# Recognition of an archaeal 4VR domain by a helical minibinder

The target was a 4-vinyl reductase (4VR) domain-containing protein from a Thermoprotei archaeon, and the sequence used may represent only one domain of it.

Target sequence: MKTWEINRAGYRVTDYWAKASGLKGGDLAIVAFEAVKEFNWISDYEIVKFDLAKPDIMFRVWDLMDCTPFRGKEKKTTSHYFRGIVSGFISKLADKRIVFIETKCIAKGDPYCEFRTERTL

Its binding site was formed by several helices and neighboring loops, which presented aromatic, aliphatic and acidic side chains. The binder had 65 residues, arranged as two helices joined by a loop.

Starting binder: SKILKKYRKEILKIMADVLIDLVKDMIKALEEDEEEEEDEEEEIEKEPLLNLEQNIHNFKKSINQ

Predicted starting complex, target first:
């Protein structure tokens, strides 16, 4: 499965979640993070920065399911599904293409996974 | 806040229904995406989706009681 397919899936699921909840923007983001916590995709989260307009978004998640089997065992990040889905999700919220990079990862031995919007130029 | 009080089991159930259907579609795409490429290790990336599907299913079961 390719990264762009995962991003598109995140974009589409966001549209359905917005319609089902009646929420948008940051309110939908909060509910979505709470939902993935309830689904045990993550054990907890922290939104450090949330600016859809710039854009500049940074957040942390604990015990990310994509990565827990690889905790401390890899030299690279392993968050392919979560990172792809959240990129599509935030892109839909911001109405612009937003890509996250993982700046910390439990697979690499970090205490949590950390994501930030990619800066270009 | 008002938002947190609105997130009762009903809203989470609907969000779970949407997400689990997406996860199932992604699993099927991985299982049926048998291209002529010999070197891909697609099985490694499948396990997180299977675990996520199970976790969402368990959540839905817990709120249907």
């Amino acid at each position: 499965m390719k990264t762009w397919e995962i991003n598109r899936a995140g974009y589409r699921v966001t549209d359905y979640w917005a319609k089902a909840s009646g929420l948008k923007g940051g309110d939908l983001a909060i509910v979505a993070f709470e939902a993935v916590k309830e689904f045990n995709w993550i054990s907890d989260y922290e939104i450090v920065k949330f600016d859809l307009a710039k854009p500049d978004i940074m957040f942390r998640v604990w015990d990310l399911m994509d990565c827990t089997p690889f905790r401390g065992k890899e030299k690279k990040t392993t968050s392919h599904y979560f990172r792809g889905i959240v990129s599509g999700f935030i892109s839909k919220l911001a109405d612009k293409r937003i890509v996250f990079i993982e700046t910390k990862c439990i697979a690499k031995g970090d205490p949590y996974c950390e994501f930030r919007t990619e800066r270009t130029l | 806040s008002k938002i947190l009080k609105k997130y009762r089991k009903e809203i989470l159930k609907i969000m779970a229904d949407v997400l689990i259907d997406l996860v199932k579609d992604m699993i099927k795409a991985l299982e049926e995406d048998e291209e002529e490429e010999e070197d891909e290790e697609e099985e490694i990336e499948k396990e997180p989706l299977l675990n996520l599907e199970q976790n969402i299913h368990n959540f839905k079961k817990s709120i249907n009681q």

All structures and outcomes described here came from computation, not from measurement. At each step, mutations were made in the parent sequence, the best binder up to that point, and the variant was compared with it.

## 1. Met15Ser + Glu45Lys + Phe59His

Binder Met15, in helix 1, lay against target Trp17, Val31, Ala32 and Ala35, with a backbone hydrogen bond to Trp17. In helix 2, Glu45 made a backbone hydrogen bond with target Tyr81, and Phe59 met target Glu38 and Phe39.

The mutations left a far weaker predicted binder, with no reliable placement on the target. Loss of nonpolar surface at positions 15 and 59 was a plausible cause, as was charge reversal at 45.

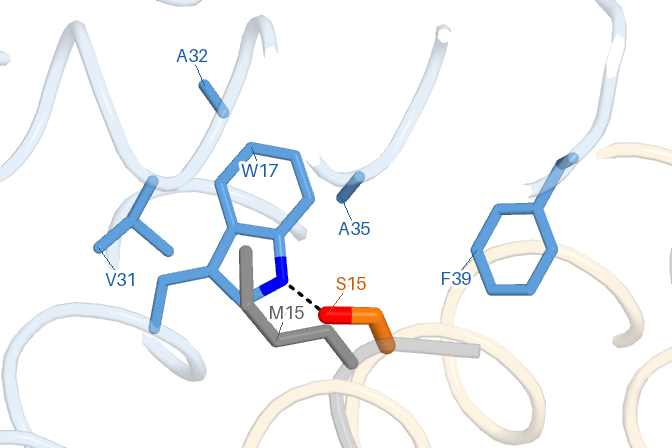
Met15Ser near target Trp17, Val31, Ala32 and Ala35, with the old side chain gray, the new one orange and target residues blue. In every panel, a dashed line is a polar contact in that particular model; some don't hold up in repeat predictions, and the text doesn't count them.

## 2. Tyr7Trp + Leu12Ile + Lys46Tyr

Binder Tyr7 touched target Leu23, Leu12 touched target Ala35, and Lys46 grazed target Tyr81.

Judged against the parent sequence, the mutations conferred diminished predicted binding. The binding geometry became uncertain. A larger ring or a β-branched residue may have fitted poorly along helix 1, but no single mutation could be blamed.

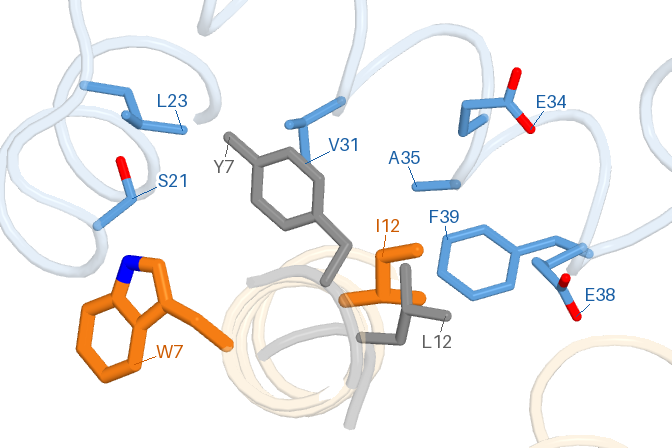
Leu12Ile and Tyr7Trp near target Leu23, Val31 and Ala35.

## 3. Met15Leu + Leu22Tyr + Asn51Phe

Binder Met15 occupied the patch beside target Trp17, Leu22 lay against target Ala9 and Val13, and Asn51 met target Met65.

The variant was predicted to bind far less avidly than the parent sequence, and could not be docked with confidence. The two new aromatic rings may have crowded the interface.

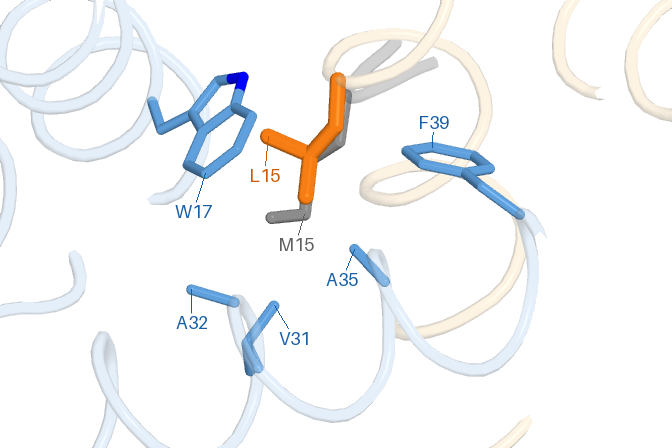
Met15Leu near target Trp17, Val31, Ala32 and Ala35.

## 4. Glu45Asp + Leu49Tyr

Both binder residues engaged target Tyr81, Glu45 through a backbone hydrogen bond and Leu49 through nonpolar contact.

The pair seemed to diminish predicted affinity, and no dependable complex emerged. Shortening one side chain while enlarging the other may have spoiled the fit around the target's ring.

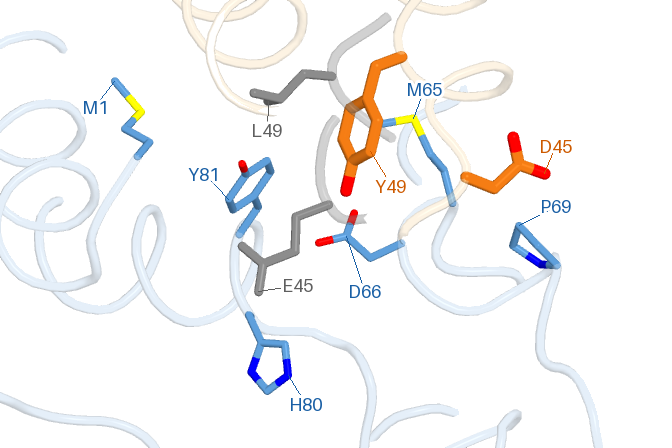
Leu49Tyr and Glu45Asp near target Met1, Met65 and Tyr81.

## 5. Ile3Leu + Asn51Val

Binder Ile3 rested against target Asp27, and Asn51 against target Met65.

The mutations left an about equally good predicted binder, and the parent sequence was retained. Leu3 had no persistent partner, while Val51 still reached target Met65. Both positions appeared to tolerate modest changes.

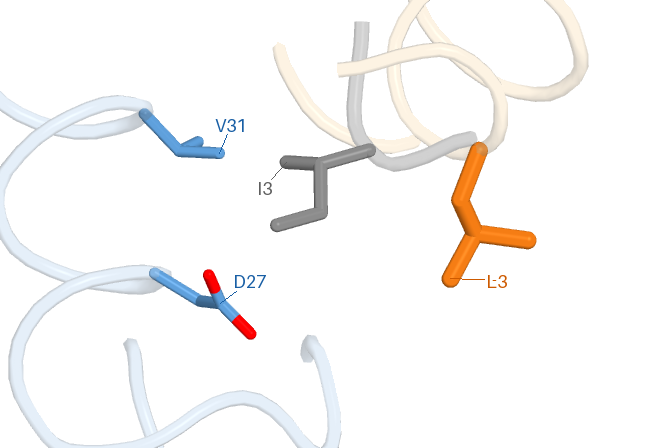
Ile3Leu near target Asp27 and Val31.

## 6. Asp33Phe + Ile56Arg

Asp33, in the binder's loop, brushed target Met1, while Ile56 in helix 2 lay against target Phe39.

Relative to the parent sequence, the pair conferred greatly diminished predicted binding, with no well-defined complex. Replacing a nonpolar partner of target Phe39 with a charged one was a plausible cause, although Phe33 may have contributed.

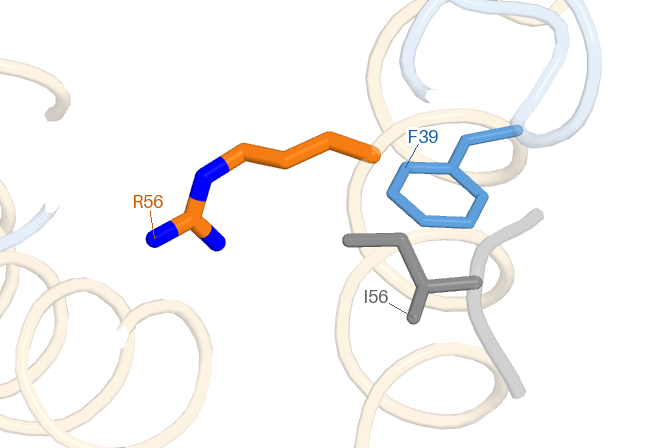
Ile56Arg near target Phe39, with the variant superimposed on the earlier design's pose.

## 7. Leu19Glu + Glu35Gly

Binder Leu19 sat among target Trp17, Phe39 and Trp41. Binder Glu35, in the loop, had no lasting target contact.

The variant was expected to bind far less avidly than the parent sequence, and its position was unresolved. A carboxylate among these aromatic rings would probably have shed water with little compensation.

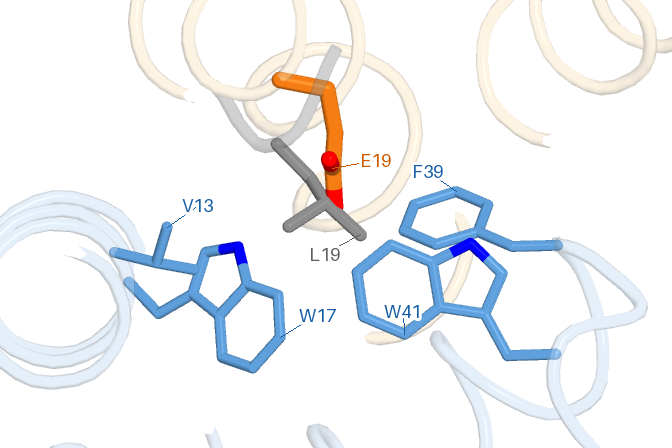
Leu19Glu near target Trp17, Phe39 and Trp41.

## 8. Met15Ile + Leu52Trp

Binder Met15 adjoined target Trp17, Val31, Ala32 and Ala35, and Leu52 touched target Trp41 and Met65.

The pair seemed to diminish predicted affinity sharply, leaving no trustworthy docking arrangement. Both replacements were hydrophobic, which suggested a problem of shape: β-branching at position 15, bulk at 52, or both.

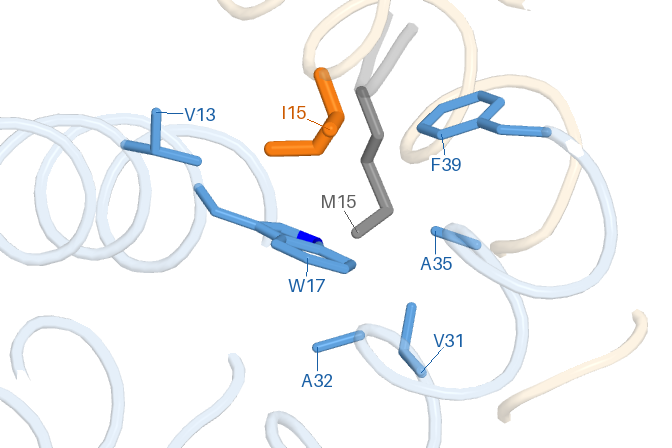
Met15Ile near target Trp17, Val31, Ala32 and Ala35.

## 9. Val18Gly + Pro48Leu

Binder Val18 lay against target Val13, Tyr16 and Trp17, and Pro48 against target Asp66 and Tyr81.

The mutations left a stronger predicted binder, which became the parent sequence. Gly18 only skimmed the old partners, while Leu48 met target Met65, Asp66 and Pro69. Binder Ile3, Leu4 and Leu12 gained contacts with target Leu23, Val31 and Glu38, respectively. Binder Tyr7 lost target Leu23, Asn55 lost target Asn40, and Glu45 lost its backbone hydrogen bond.

Glycine may have let helix 1 settle differently, while leucine offered more nonpolar surface and suited a helix better than proline. Their contributions were not separated.

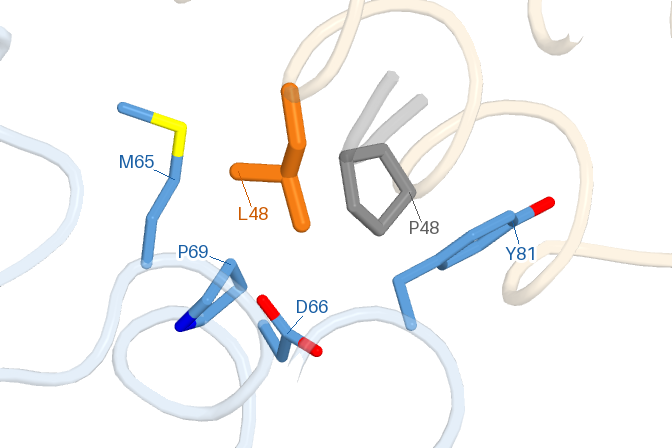
Pro48Leu near target Met65, Asp66, Pro69 and Tyr81.

## 10. Leu19Lys + Ile56His

Binder Leu19 touched target Trp17, Phe39 and Trp41, and Ile56 shared the Phe39 ring.

Against the parent sequence, the pair conferred much poorer predicted binding, and no convincing complex formed. The aromatic cluster appeared no more receptive to positive charge than to negative, though the polar His56 may also have been costly.

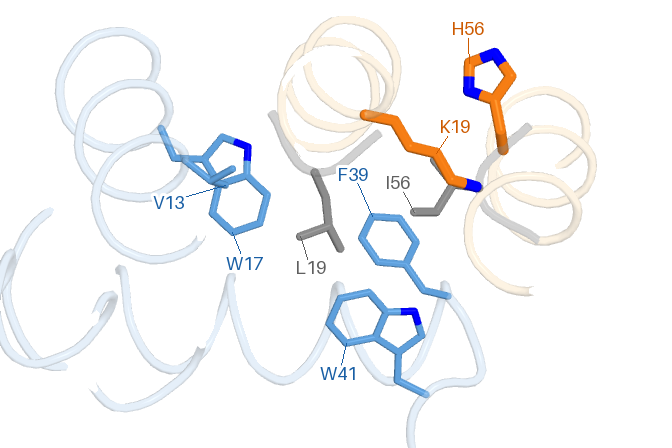
Leu19Lys and Ile56His near target Trp17, Phe39 and Trp41.

## 11. Ser1Gln + Ile3Tyr + Met15Leu

Binder Ser1 grazed target Ile30, and Ile3 touched target Leu23. Met15 contacted target Trp17, Val31 and Ala35.

The variant was predicted to bind less avidly than the parent sequence. Leu15 preserved those contacts and the backbone hydrogen bond to target Trp17, but Gln1 and Tyr3 found no regular partners, and binder Leu52 lost target Met65. This pointed tentatively to the N-terminal mutations.

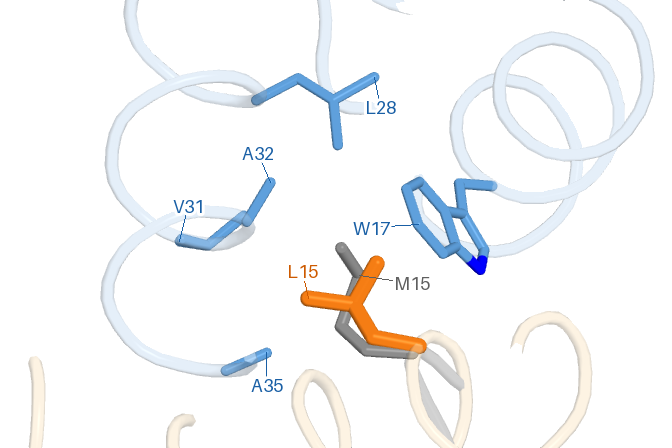
Met15Leu near target Trp17, Leu28, Val31 and Ala35.

## 12. Asp33Glu + Asn51Gln

Neither binder residue made a consistent target contact in the parent sequence.

The pair, each lengthening a side chain by one methylene group, seemed to enhance predicted affinity and was carried forward. Gln51 reached target Met65, and binder Met15 gained target Leu28, while Leu48 lost target Pro69 and Asn55 lost target Phe39. Glutamine's reach may have helped. Glu33, however, came near the like-charged target Glu5, so the contacts explained the gain only partly.

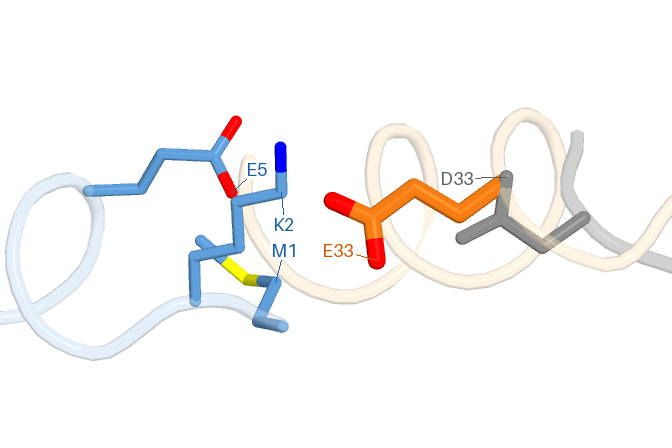
Asp33Glu near target Met1, Lys2 and Glu5, with the old binder superimposed on the new pose.

## 13. Leu19Asp + Ile44Met + Leu52Phe

Binder Leu19 faced the target's aromatic cluster, Ile44 touched target Phe70, and Leu52 lay against target Trp41 and Met65.

The mutations left a far weaker predicted binder that could not be placed reliably. The variant repeated two suspect features, charge at position 19 and an aromatic ring at 52, so little could be inferred about Met44.

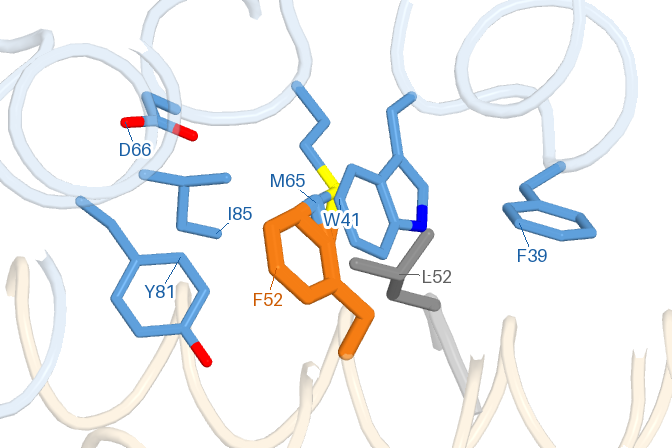
Leu52Phe near target Phe39, Trp41 and Met65.

## 14. Glu10Arg + Met15Leu + Leu22Met

Binder Glu10 had no regular partner. Met15 touched target Trp17, Leu28, Val31, Ala32, Ala35 and Phe39, and Leu22 met target Ala9, Val13 and Ile85.

Judged against the parent sequence, the mutations conferred improved predicted binding and were adopted. Arg10 brushed target Ala20, Leu15 kept the backbone hydrogen bond and every partner except Leu28, and Met22 kept the leucine's partners. Binder Ile3 gained target Val31, and Ile14 gained target Tyr16.

Flexible methionine may have eased the seating of helix 1. Met15Leu had also appeared in two poorer variants, so it seemed compatible with the site without being demonstrably beneficial.

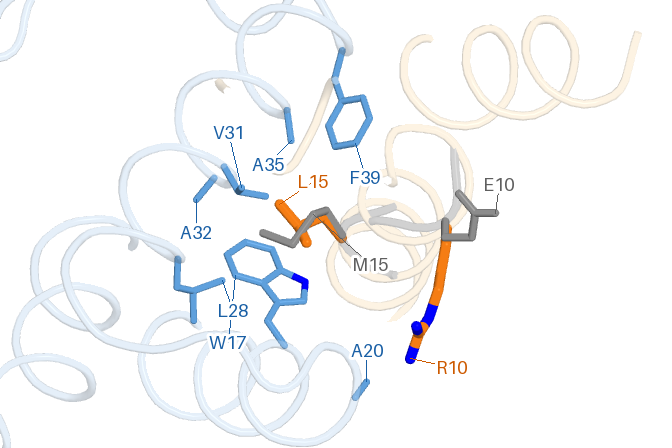
Met15Leu and Glu10Arg near target Trp17, Ala20, Val31 and Phe39.

## 15. Glu33Ser + Leu49Lys

Binder Glu33 lay near target Glu5, and Leu49 rested against target Tyr81.

The variant was expected to bind far less avidly than the parent sequence. Ser33 touched target Lys2, Lys49 had no lasting partner, and the binder shifted. Its Ser1 formed hydrogen bonds with target Glu34 and Glu38, while Ile3 exchanged target Leu23, Asp27 and Val31 for Glu34. Losing the leucine beside target Tyr81 probably outweighed any relief of charge repulsion.

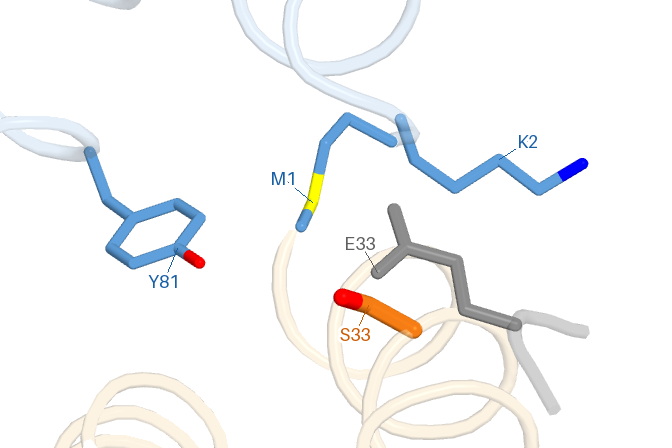
Glu33Ser near target Met1 and Lys2, with the old binder superimposed on the new pose.

## 16. Leu19Ala + Ser62Arg

Binder Leu19 contacted target Trp17, Phe39 and Trp41, whereas Ser62 had no consistent partner.

The pair seemed to leave predicted affinity roughly intact, and was not adopted. Ala19 retained only target Phe39, and Arg62 grazed target Glu38. Binder Ile14, Leu15 and Gln51 lost target Tyr16, Phe39 and Met65, respectively. Unless Arg62 masked a loss, the earlier results at position 19 probably reflected buried charge more than a need for leucine's bulk.

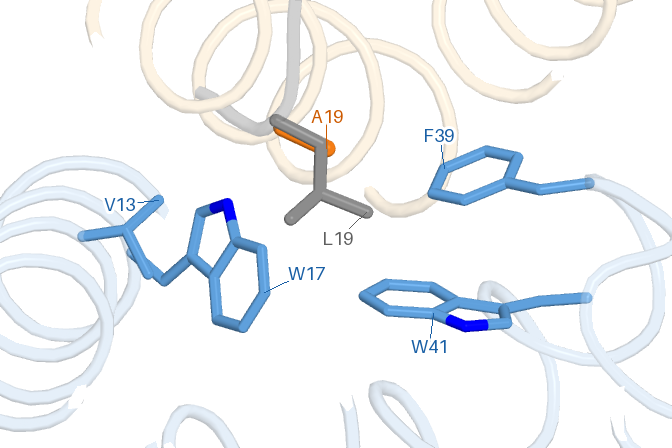
Leu19Ala near target Trp17, Phe39 and Trp41.

## 17. Leu4Trp + Asp17Thr

Binder Leu4 touched target Val31 and Glu34, and binder Asp17 skimmed target Tyr16.

The mutations left a far weaker predicted binder. Trp4 kept both partners and added target Glu38, while Thr17 still skimmed target Tyr16. Binder Ile3 lost target Val31, and Leu15 lost target Phe39. These small changes did not explain so large a decline.

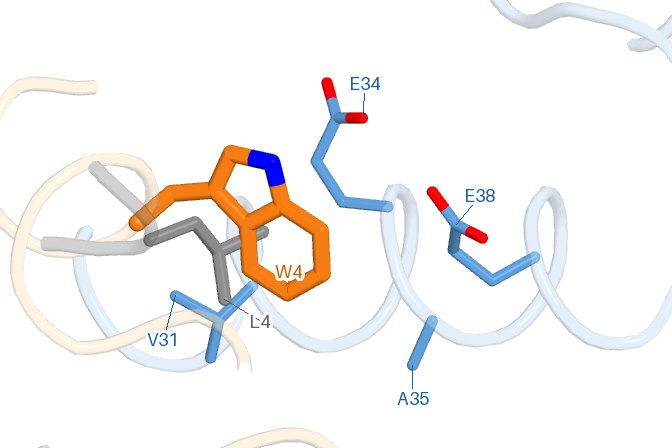
Leu4Trp near target Val31, Glu34 and Glu38.

## 18. Arg10Ile + Ala29Ser

Binder Arg10 and Ala29 made glancing contacts with target Ala20 and Met1, respectively.

Compared with the parent sequence, the pair conferred essentially no change in predicted binding, and was not retained. Ile10 had no persistent partner, Ser29 brushed target Met1 and Glu5, and binder Leu15 lost target Phe39. Both mutated positions appeared peripheral.

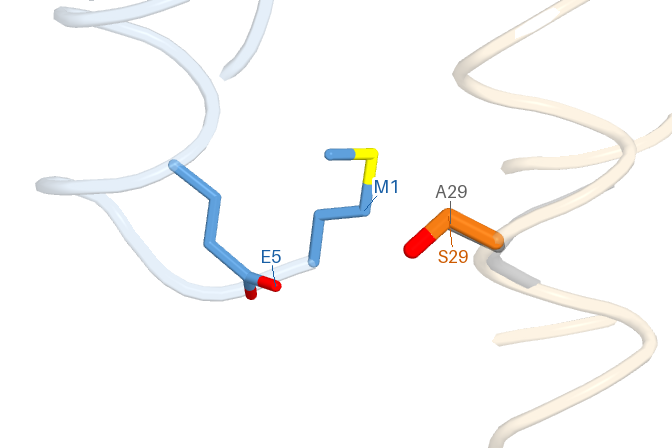
Ala29Ser near target Met1 and Glu5.

## What the predictions favored

The best design came from step 14 and carried Glu10Arg + Met15Leu + Val18Gly + Leu22Met + Asp33Glu + Pro48Leu + Asn51Gln. It was predicted to bind far better than the starting binder, with a confidently modelled interface.

Final binder: SKILKKYRKRILKILADGLIDMVKDMIKALEEEEEEEEDEEEEIEKELLLQLEQNIHNFKKSINQ

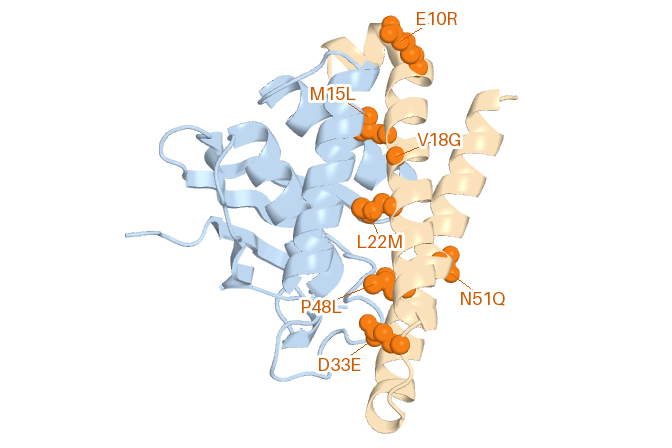
The final complex, with the target pale blue, the binder pale orange and side chains differing from the start shown as orange spheres.

The predictions favored a largely aliphatic face on helix 1. Binder Ile3, Leu4 and Ile11 gathered around target Val31, while Ile14, Leu15 and Leu19 surrounded target Trp17. Position 15 accepted methionine or leucine, and position 19 leucine or apparently alanine. Glycine served at 18, and Met22 and Met26 extended the face toward target Ile85.

On helix 2, the favored arrangement placed leucines at 48, 49 and 52 across target Tyr81, Met65 and Trp41, with Ile44 against target Phe70 and Ile56 and Phe59 against target Phe39. Polar residues completed the interface: binder Arg8 formed a salt bridge with target Glu38, Gln51 touched target Met65, Glu45 hydrogen-bonded to target Tyr81 and the Met1 backbone, and Asn55 to the target's Phe39 backbone.

Because mutations came in groups, the cautions remained inferences. The predictions disfavored charge at binder position 19, charged or polar replacements at 49 and 56, serine or isoleucine at 15, and aromatic rings at 4, 22, 49 and 52. Overall, they favored moderately sized nonpolar side chains against the target's aromatic residues, with charges kept to the rim.